# Substitutions at a helical minibinder interface with a putative dihydroxyacetone kinase regulator

The target is a putative dihydroxyacetone kinase regulator, possibly one domain of the full protein.

Target sequence: MPREKPLYRDTLVTVRARAAELYPGEMLFGPTKVAKILGRSRSWVWLHYGSIRDMTCEQIASLIS

Starting binder sequence: SVAREAERLLSIISELLQRAKNALNAGTLTQALVDEIQREIDAADREFAKAPEDDPELADSRKFFRGLKKYHEMVKRKWKAQN

Here is the predicted structure of the unmutated complex.
């Protein structure tokens, strides 16, 4: 049985809303933009999640769930 | 461009520092890895020097780089304490 993630779905909704607000029309986000979407510094993101590549909202939500 | 090359170098440094962190925690960090990170840091310093300090295109990259350099110094201090 796959692990259900209610936090993932709520997180994805939040990430999509923030990404649409900050970067309208963009679908893929580099490390600086990911940090802005999360409301954190790029260094904070690196310390908590390591090096990240360009990501979609789905990938960002998956990362932080 | 300076921005693109700087970001390429920062990606390399950040991945090497993740490896160095893991190796430090496992007790397997080598001088070779520490030296490789230093060489890439020196390369990034040279790349950033090609542009004005206040270039807004580089502001976020420079801030991240300062964080990576601070982390490298911390890794080196911890490693020396183990040896």
């Amino acid at each position: 049985m796959p692990r259900e993630k209610p936090l993932y779905r709520d997180t994805l909704v939040t990430v999509r809303a923030r990404a649409a607000e900050l970067y309208p029309g963009e679908m893929l986000f580099g490390p600086t933009k990911v940090a802005k979407i999360l409301g954190r510094s790029r260094s904070w993101v690196w310390l908590h999640y390591g090096s990240i590549r360009d990501m979609t909202c789905e990938q960002i939500a998956s990362l932080i769930s | 461009s300076v921005a693109r090359e700087a970001e390429r170098l920062l990606s390399i440094i950040s991945e090497l520092l993740q490896r160095a962190k893991n190796a430090l925690n496992a007790g397997t960090l080598t001088q070779a890895l520490v030296d490789e990170i230093q060489r890439e840091i020196d390369a990034a310093d040279r790349e950033f020097a090609k542009a004005p300090e206040d270039d807004p295109e580089l502001a976020d990259s420079r801030k991240f780089f300062r964080g990576l350099k601070k982390y490298h110094e911390m890794v080196k201090r911890k490693w020396k304490a183990q040896n």

The structures and binding effects reported here are all computed from structure-based predictions; none has been measured.

## Helix 1 and helix 3 around W46

Trial 1 tests R4→E/S11→N, two substitutions on the binder's helix 1. In the starting design, which is the first incumbent, neither R4 nor S11 holds a steady contact with the target. Predicted affinity is essentially unchanged, and the incumbent stays. The new N11 does form a hydrogen bond with the target's R42, and binder residue E7 gains one with the target's T32. Against that, binder S14 loses its hydrogen bond to target S51, D60 loses its packing on T32, and Y71 no longer packs on target L47. The likely reading is that these gains and losses roughly cancel, with E4 touching nothing.

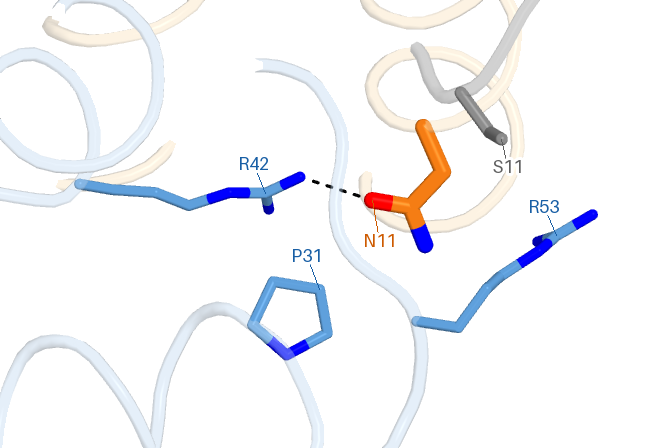
S11→N in trial 1, with the old side chain in gray, the new one in orange and target residues P31, R42 and R53 in blue. Dashes in these pictures mark polar contacts in a single prediction; some don't hold up in repeat predictions, and the text doesn't count them.

Trial 2 moves to helix 3 of the binder with F64→L/L68→N. In the incumbent, F64 packs on the target's R42, S43 and W46, while L68 packs on W46 alone. The pair is predicted to impair binding severely, and the incumbent is kept. The model no longer settles on a reliable placement for the variant, so its new contacts cannot be read. A plausible reason is that the surface around W46 loses both an aromatic ring and a greasy side chain, the latter replaced by a polar amide. The trial does not show which loss matters more.

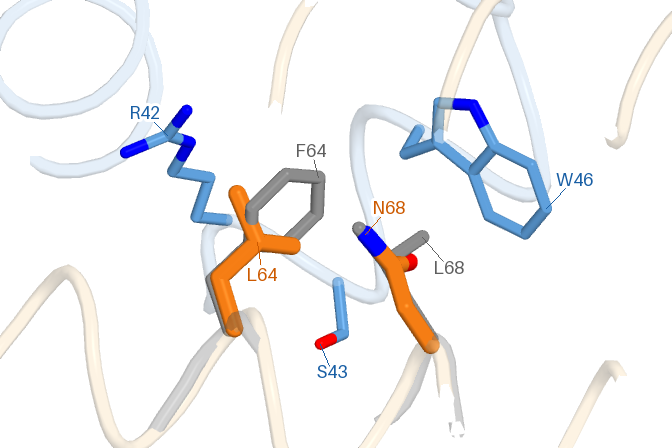
F64→L/L68→N in trial 2, with the variant laid onto the earlier design's pose beside target residues R42, S43 and W46.

Trial 3 makes one substitution, S14→G, in the middle of helix 1. The serine packs on the target's W46 and hydrogen-bonds to S51. Glycine has no side chain to do either, and it usually makes a helix more flexible. The variant nonetheless ranks higher in predicted affinity than the incumbent and replaces it. G14 keeps only a light touch on W46 and S51, and the neighboring binder residue Q18 loses its hydrogen bond to the backbone of S51. The contacts therefore do not explain the gain. One tentative inference is that the smaller residue relieves crowding where helix 1 meets the bulky W46.

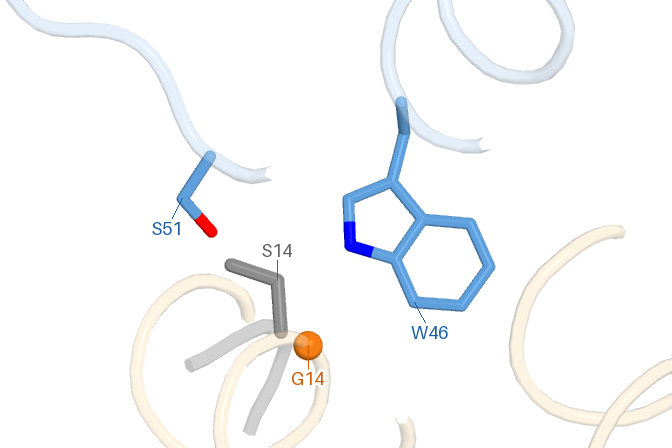
S14→G in trial 3, shown with target residues W46 and S51.

## The R42 and T32 edge, and position 67

Trial 4 applies E7→L/D60→L to the new incumbent, replacing two acids with leucine. E7, on helix 1, forms a salt bridge with the target's R42; D60, on helix 3, packs on the target's T32. Predicted affinity drops sharply, so the incumbent is unchanged. As in trial 2, the variant has no dependable modelled placement from which to read contacts. The probable cause is loss of negative charge facing a positively charged arginine, though the paired design leaves the share of each position open.

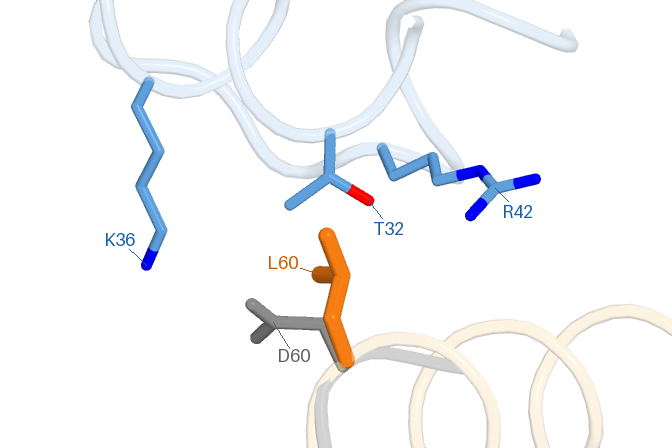
D60→L in trial 4, with the variant laid onto the earlier design's pose beside target residues T32, K36 and R42.

Trial 5 combines E15→M on helix 1 with G67→F on helix 3. Both old residues sit at the margin of the interface: E15 grazes the target's S51, and G67 grazes S43. The double variant is predicted to improve binding and becomes the incumbent. M15 now hydrogen-bonds to S51 through its own backbone, while F67 packs on the target's S43, W46 and L47. The added aromatic surface beside W46 and L47 probably helps, but the two substitutions arrive together and their contributions are not separated.

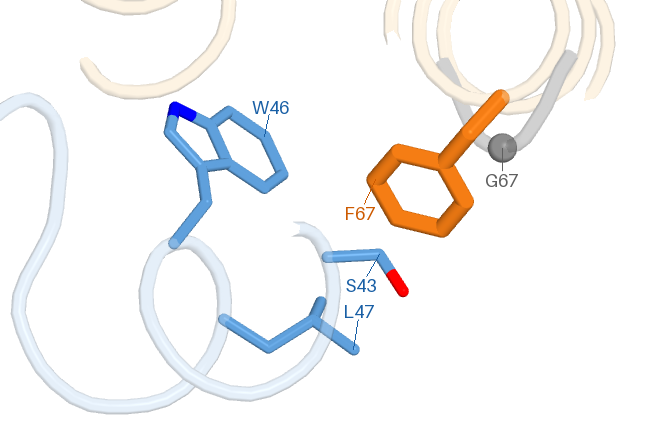
G67→F in trial 5, shown with target residues S43, W46 and L47.

Trial 6 returns to the acidic pair with E7→A/D60→E. In the incumbent, E7 still bridges to target R42 and D60 still packs on T32. This variant ranks lower in predicted affinity, and the incumbent stays. A7 has no steady target contact, and the longer E60 only brushes T32. Binder Q18 recovers a hydrogen bond to the backbone of S51, evidently without making up the difference. The simplest inference is that alanine cannot replace the charge that glutamate offers R42, although the change at position 60 may also contribute.

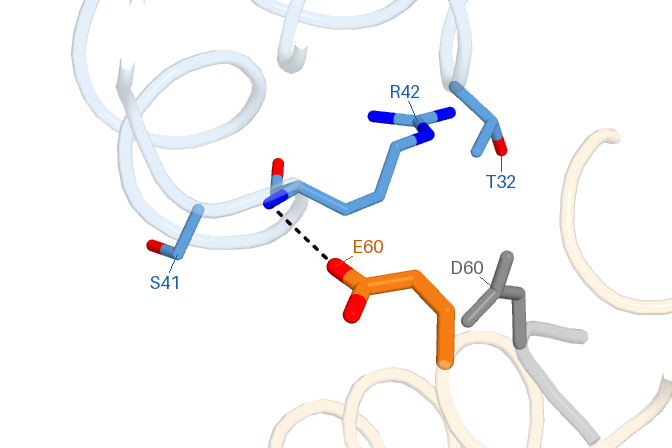
D60→E in trial 6, shown with target residues T32, S41 and R42.

Trial 7 tests E7→N/F64→T. The glutamate supplies the salt bridge to target R42; the phenylalanine packs on R42, S43 and W46. Predicted affinity is far lower than the incumbent's, and the variant is not carried forward. Its modelled placement is again too uncertain to give contacts. Asparagine is polar but uncharged, and threonine is small and has no ring, so the likely reason is that both the charge and the aromatic surface are lost at once. Their effects cannot be told apart here.

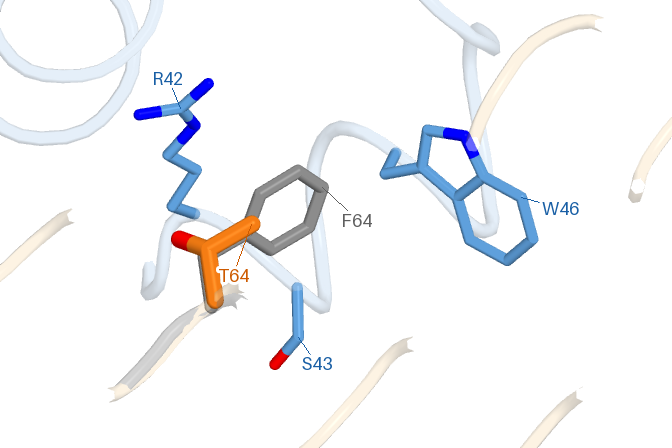
F64→T in trial 7, with the variant laid onto the earlier design's pose beside target residues R42, S43 and W46.

Trial 8 isolates position 7 with the single substitution E7→T. The residue being replaced makes the salt bridge with the target's R42. The variant is predicted to impair binding, and the incumbent holds. T7 has no steady contact with the target, and D60 on helix 3 loses its packing on T32, even though Q18 regains its hydrogen bond to the backbone of S51. Because nothing else is altered, the lower ranking belongs to this substitution, most likely through the missing negative charge.

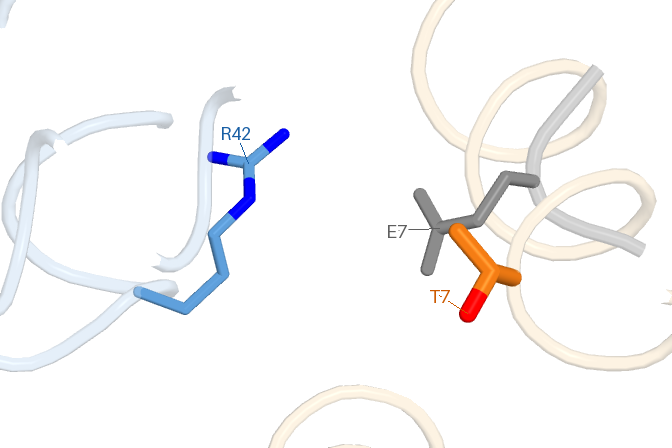
E7→T in trial 8, shown with target residue R42.

Trial 9 pairs E7→W with F67→Y. E7 holds the salt bridge to target R42, and F67 packs on S43, W46 and L47. The result ranks far lower in predicted affinity, and the incumbent remains. W7 does pack on R42, so contact there survives without the charge pairing. Y67 still packs on S43 and W46 but not on L47. Elsewhere, Q18 stops packing on W46 while gaining a hydrogen bond to the backbone of S51, and D60 no longer packs on T32. A likely reason is that a large neutral ring is no substitute for an acid beside arginine; how much the tyrosine adds is unknown.

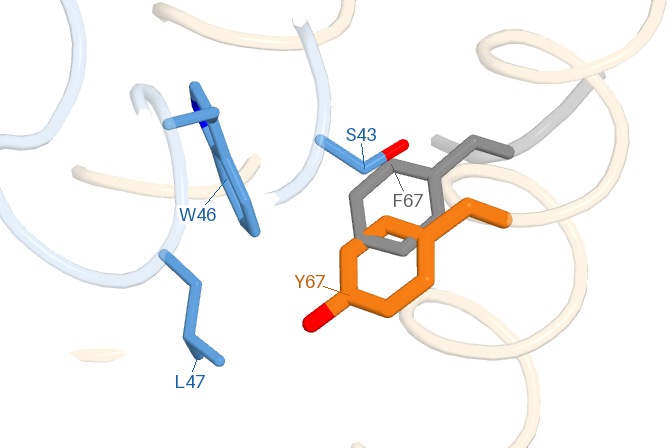
F67→Y in trial 9, shown with target residues S43, W46 and L47.

Trial 10 makes D60→T/F67→L, both on helix 3. D60 packs on the target's T32, and F67 covers S43, W46 and L47. Predicted affinity decreases, and the incumbent is retained. T60 has no steady target contact, and L67 keeps S43 and L47 but loses W46. Helix 1 shifts its contacts too: E7 exchanges its salt bridge with R42 for a hydrogen bond to T32, and Q18 gives up its packing on W46 for a hydrogen bond to the backbone of S51. Leucine is greasy but not aromatic, which may explain the weaker hold on W46, though the loss of the acid at position 60 is an equally open explanation.

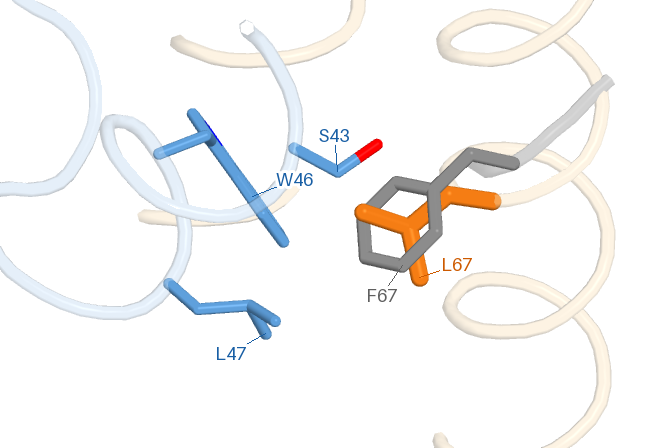
F67→L in trial 10, shown with target residues S43, W46 and L47.

## The helix 1 face over W46

Trial 11 tests Q18→M on helix 1 together with N83→Q in the loop at the binder's end. In the incumbent, the Q18 side chain hydrogen-bonds to the backbone of target W46 and packs on W46 and G50. N83 has no steady target contact. The pair ranks higher in predicted affinity and becomes the incumbent. M18 keeps its packing on W46 but gives up the hydrogen bond and the contact with G50; Q83, like N83, touches nothing steadily. Methionine's less polar side chain probably suits the tryptophan surface better than glutamine's amide, although the loop substitution was not tested apart from it.

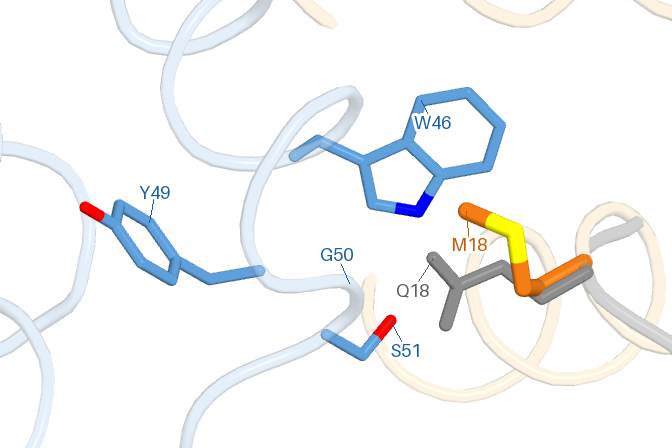
Q18→M in trial 11, shown with target residues W46, Y49, G50 and S51.

Trial 12 changes two helix 1 leucines, L10→K/L17→A. L10 only grazes the target's R42, whereas L17 packs on W46. The variant is predicted to bind far more weakly, and the incumbent stays. K10 has no steady target contact, while A17 still packs on W46. D60 gains a salt bridge with the target's K36 but loses its packing on T32, and S11 loses the hydrogen bond its backbone makes to S51. One possible reason is that lysine brings positive charge toward the already positive R42. The smaller side chain at position 17 may matter as well.

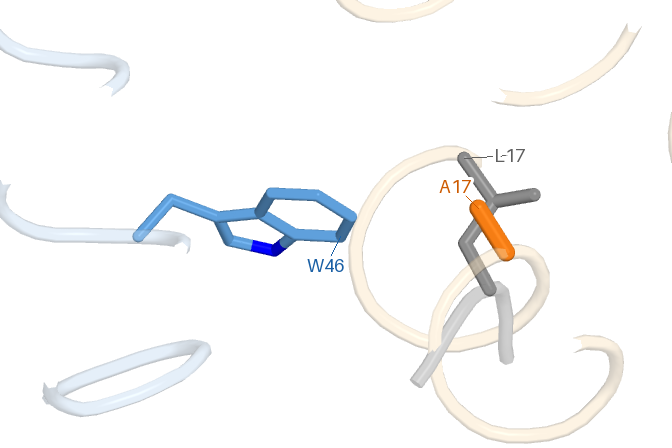
L17→A in trial 12, shown with target residue W46.

Trial 13 takes position 17 alone, with L17→E. The leucine packs on the target's W46. The substitution is predicted to impair binding, and the incumbent is unchanged. E17 still packs on W46, so contact by itself does not account for the drop. The other shifts match those of trial 12: D60 trades T32 for a salt bridge with K36, and the backbone of S11 loses its hydrogen bond to S51. The likely reason is that a charged side chain is a poorer partner than a greasy one for the tryptophan.

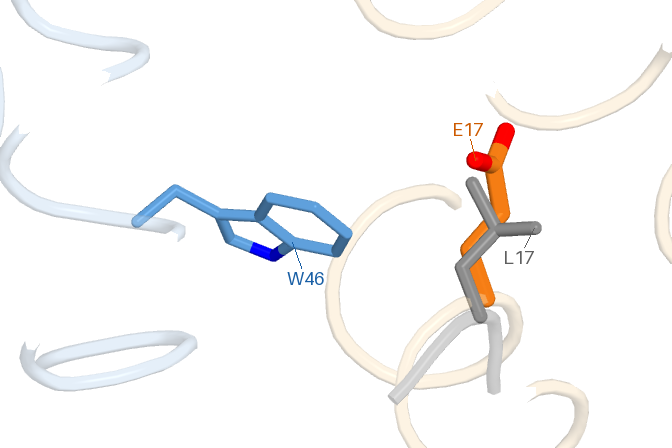
L17→E in trial 13, shown with target residue W46.

## Helix 1 between R42 and S51

Trial 14 revisits position 11 with S11→N, joined by D45→E on helix 2. S11 now hydrogen-bonds to target S51 through its backbone, while D45 has no steady target contact. Predicted affinity is lower, and the incumbent is kept. N11 bonds to R42 instead of S51, and E45 touches nothing steadily. E7 adds a hydrogen bond to T32, and D60 exchanges its packing on T32 for a salt bridge with K36. These polar gains do not offset whatever is lost, perhaps including the link to S51. The contacts do not settle the matter, and the helix 2 change is not isolated.

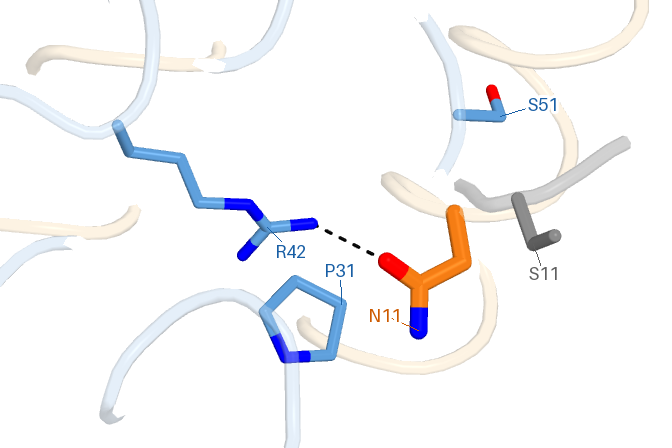
S11→N in trial 14, shown with target residues P31, R42 and S51.

Trial 15 reduces two side chains facing W46, with L17→A on helix 1 and F67→M on helix 3. L17 packs on that tryptophan, and F67 packs on it along with S43 and L47. The variant ranks lower in predicted affinity, leaving the incumbent in place. A17 merely grazes W46, and M67 keeps S43 and W46 but not L47. E7 gains a hydrogen bond to T32, while D60 loses its packing there and the S11 backbone loses its bond to S51. Less nonpolar surface around W46 is the likely reason, shared in unknown proportion between the two positions.

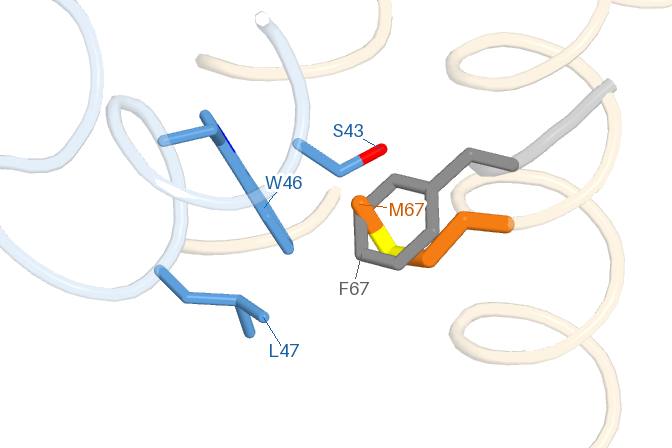
F67→M in trial 15, shown with target residues S43, W46 and L47.

Trial 16 tests neighboring substitutions on helix 1, L10→I/S11→Q. L10 lightly touches the target's R42, and the S11 backbone hydrogen-bonds to S51. Predicted affinity increases, and the double variant becomes the incumbent. I10 keeps the same light touch on R42. The longer Q11 side chain hydrogen-bonds to the backbone of the target's I52, in place of the old bond to S51. That new polar contact may account for the gain, but the isoleucine has not been tested separately.

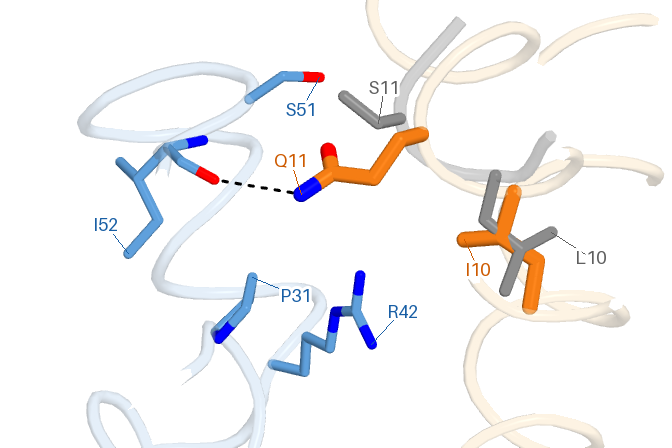
S11→Q and L10→I in trial 16, shown with target residues P31, R42, S51 and I52.

## The final design and what this target wants

The design from trial 16 is the overall best. It is predicted to bind far more strongly than the starting design, and its modelled interface is confident.

Final binder sequence: SVAREAERLIQIIGMLLMRAKNALNAGTLTQALVDEIQREIDAADREFAKAPEDDPELADSRKFFRFLKKYHEMVKRKWKAQQ

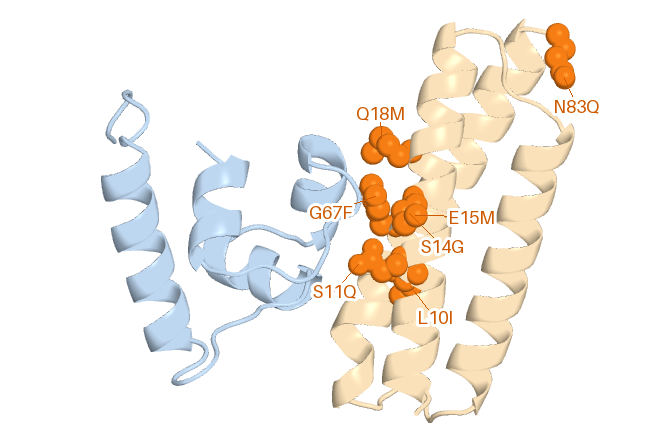
The whole final complex, with the target in pale blue, the binder in pale orange and the side chains that differ from the start as orange spheres.

The predictions favor a binder that surrounds the target's W46 with nonpolar side chains. In the final design, L17 and M18 from helix 1 and F64, F67, L68 and Y71 from helix 3 all pack on it. Position 17 favors leucine: glutamate alone lowers the ranking, and alanine does no better in either of its pairings. Position 67 favors phenylalanine, since tyrosine, leucine and methionine all accompany lower rankings, though always beside another change. The evidence for F64 and L68 is similar: their replacements rank far lower, but only in pairs. Methionine at position 18 is favored with less certainty because it arrived with a loop substitution, and Y71 was never varied.

At the edge of this patch, the target's R42 calls for an acid. E7 is the clearest case: threonine alone lowers the ranking, and alanine, asparagine, leucine and tryptophan all fall in pairs. D60, packed on T32, also looks worth keeping, yet every test of it included a second change. A salt bridge from D60 to K36 is no sign of success by itself, because it appears in several lower-ranked variants.

Along the S51 and I52 loop, the predictions favor small or hydrogen-bonding choices on helix 1. Glycine at position 14 helps on its own, for reasons the contacts leave unclear. M15 and Q11 are present in improved designs, bonding to S51 and to the backbone of I52, but neither was isolated. Asparagine at position 11 brought no gain in either pairing, despite its bond to R42.

The choices to avoid are polar or shortened side chains against W46, loss of the acid facing R42, and, more tentatively, added positive charge near that arginine. Counting contacts is also a poor guide, since some substitutions that give up hydrogen bonds rank higher and some that gain them rank lower.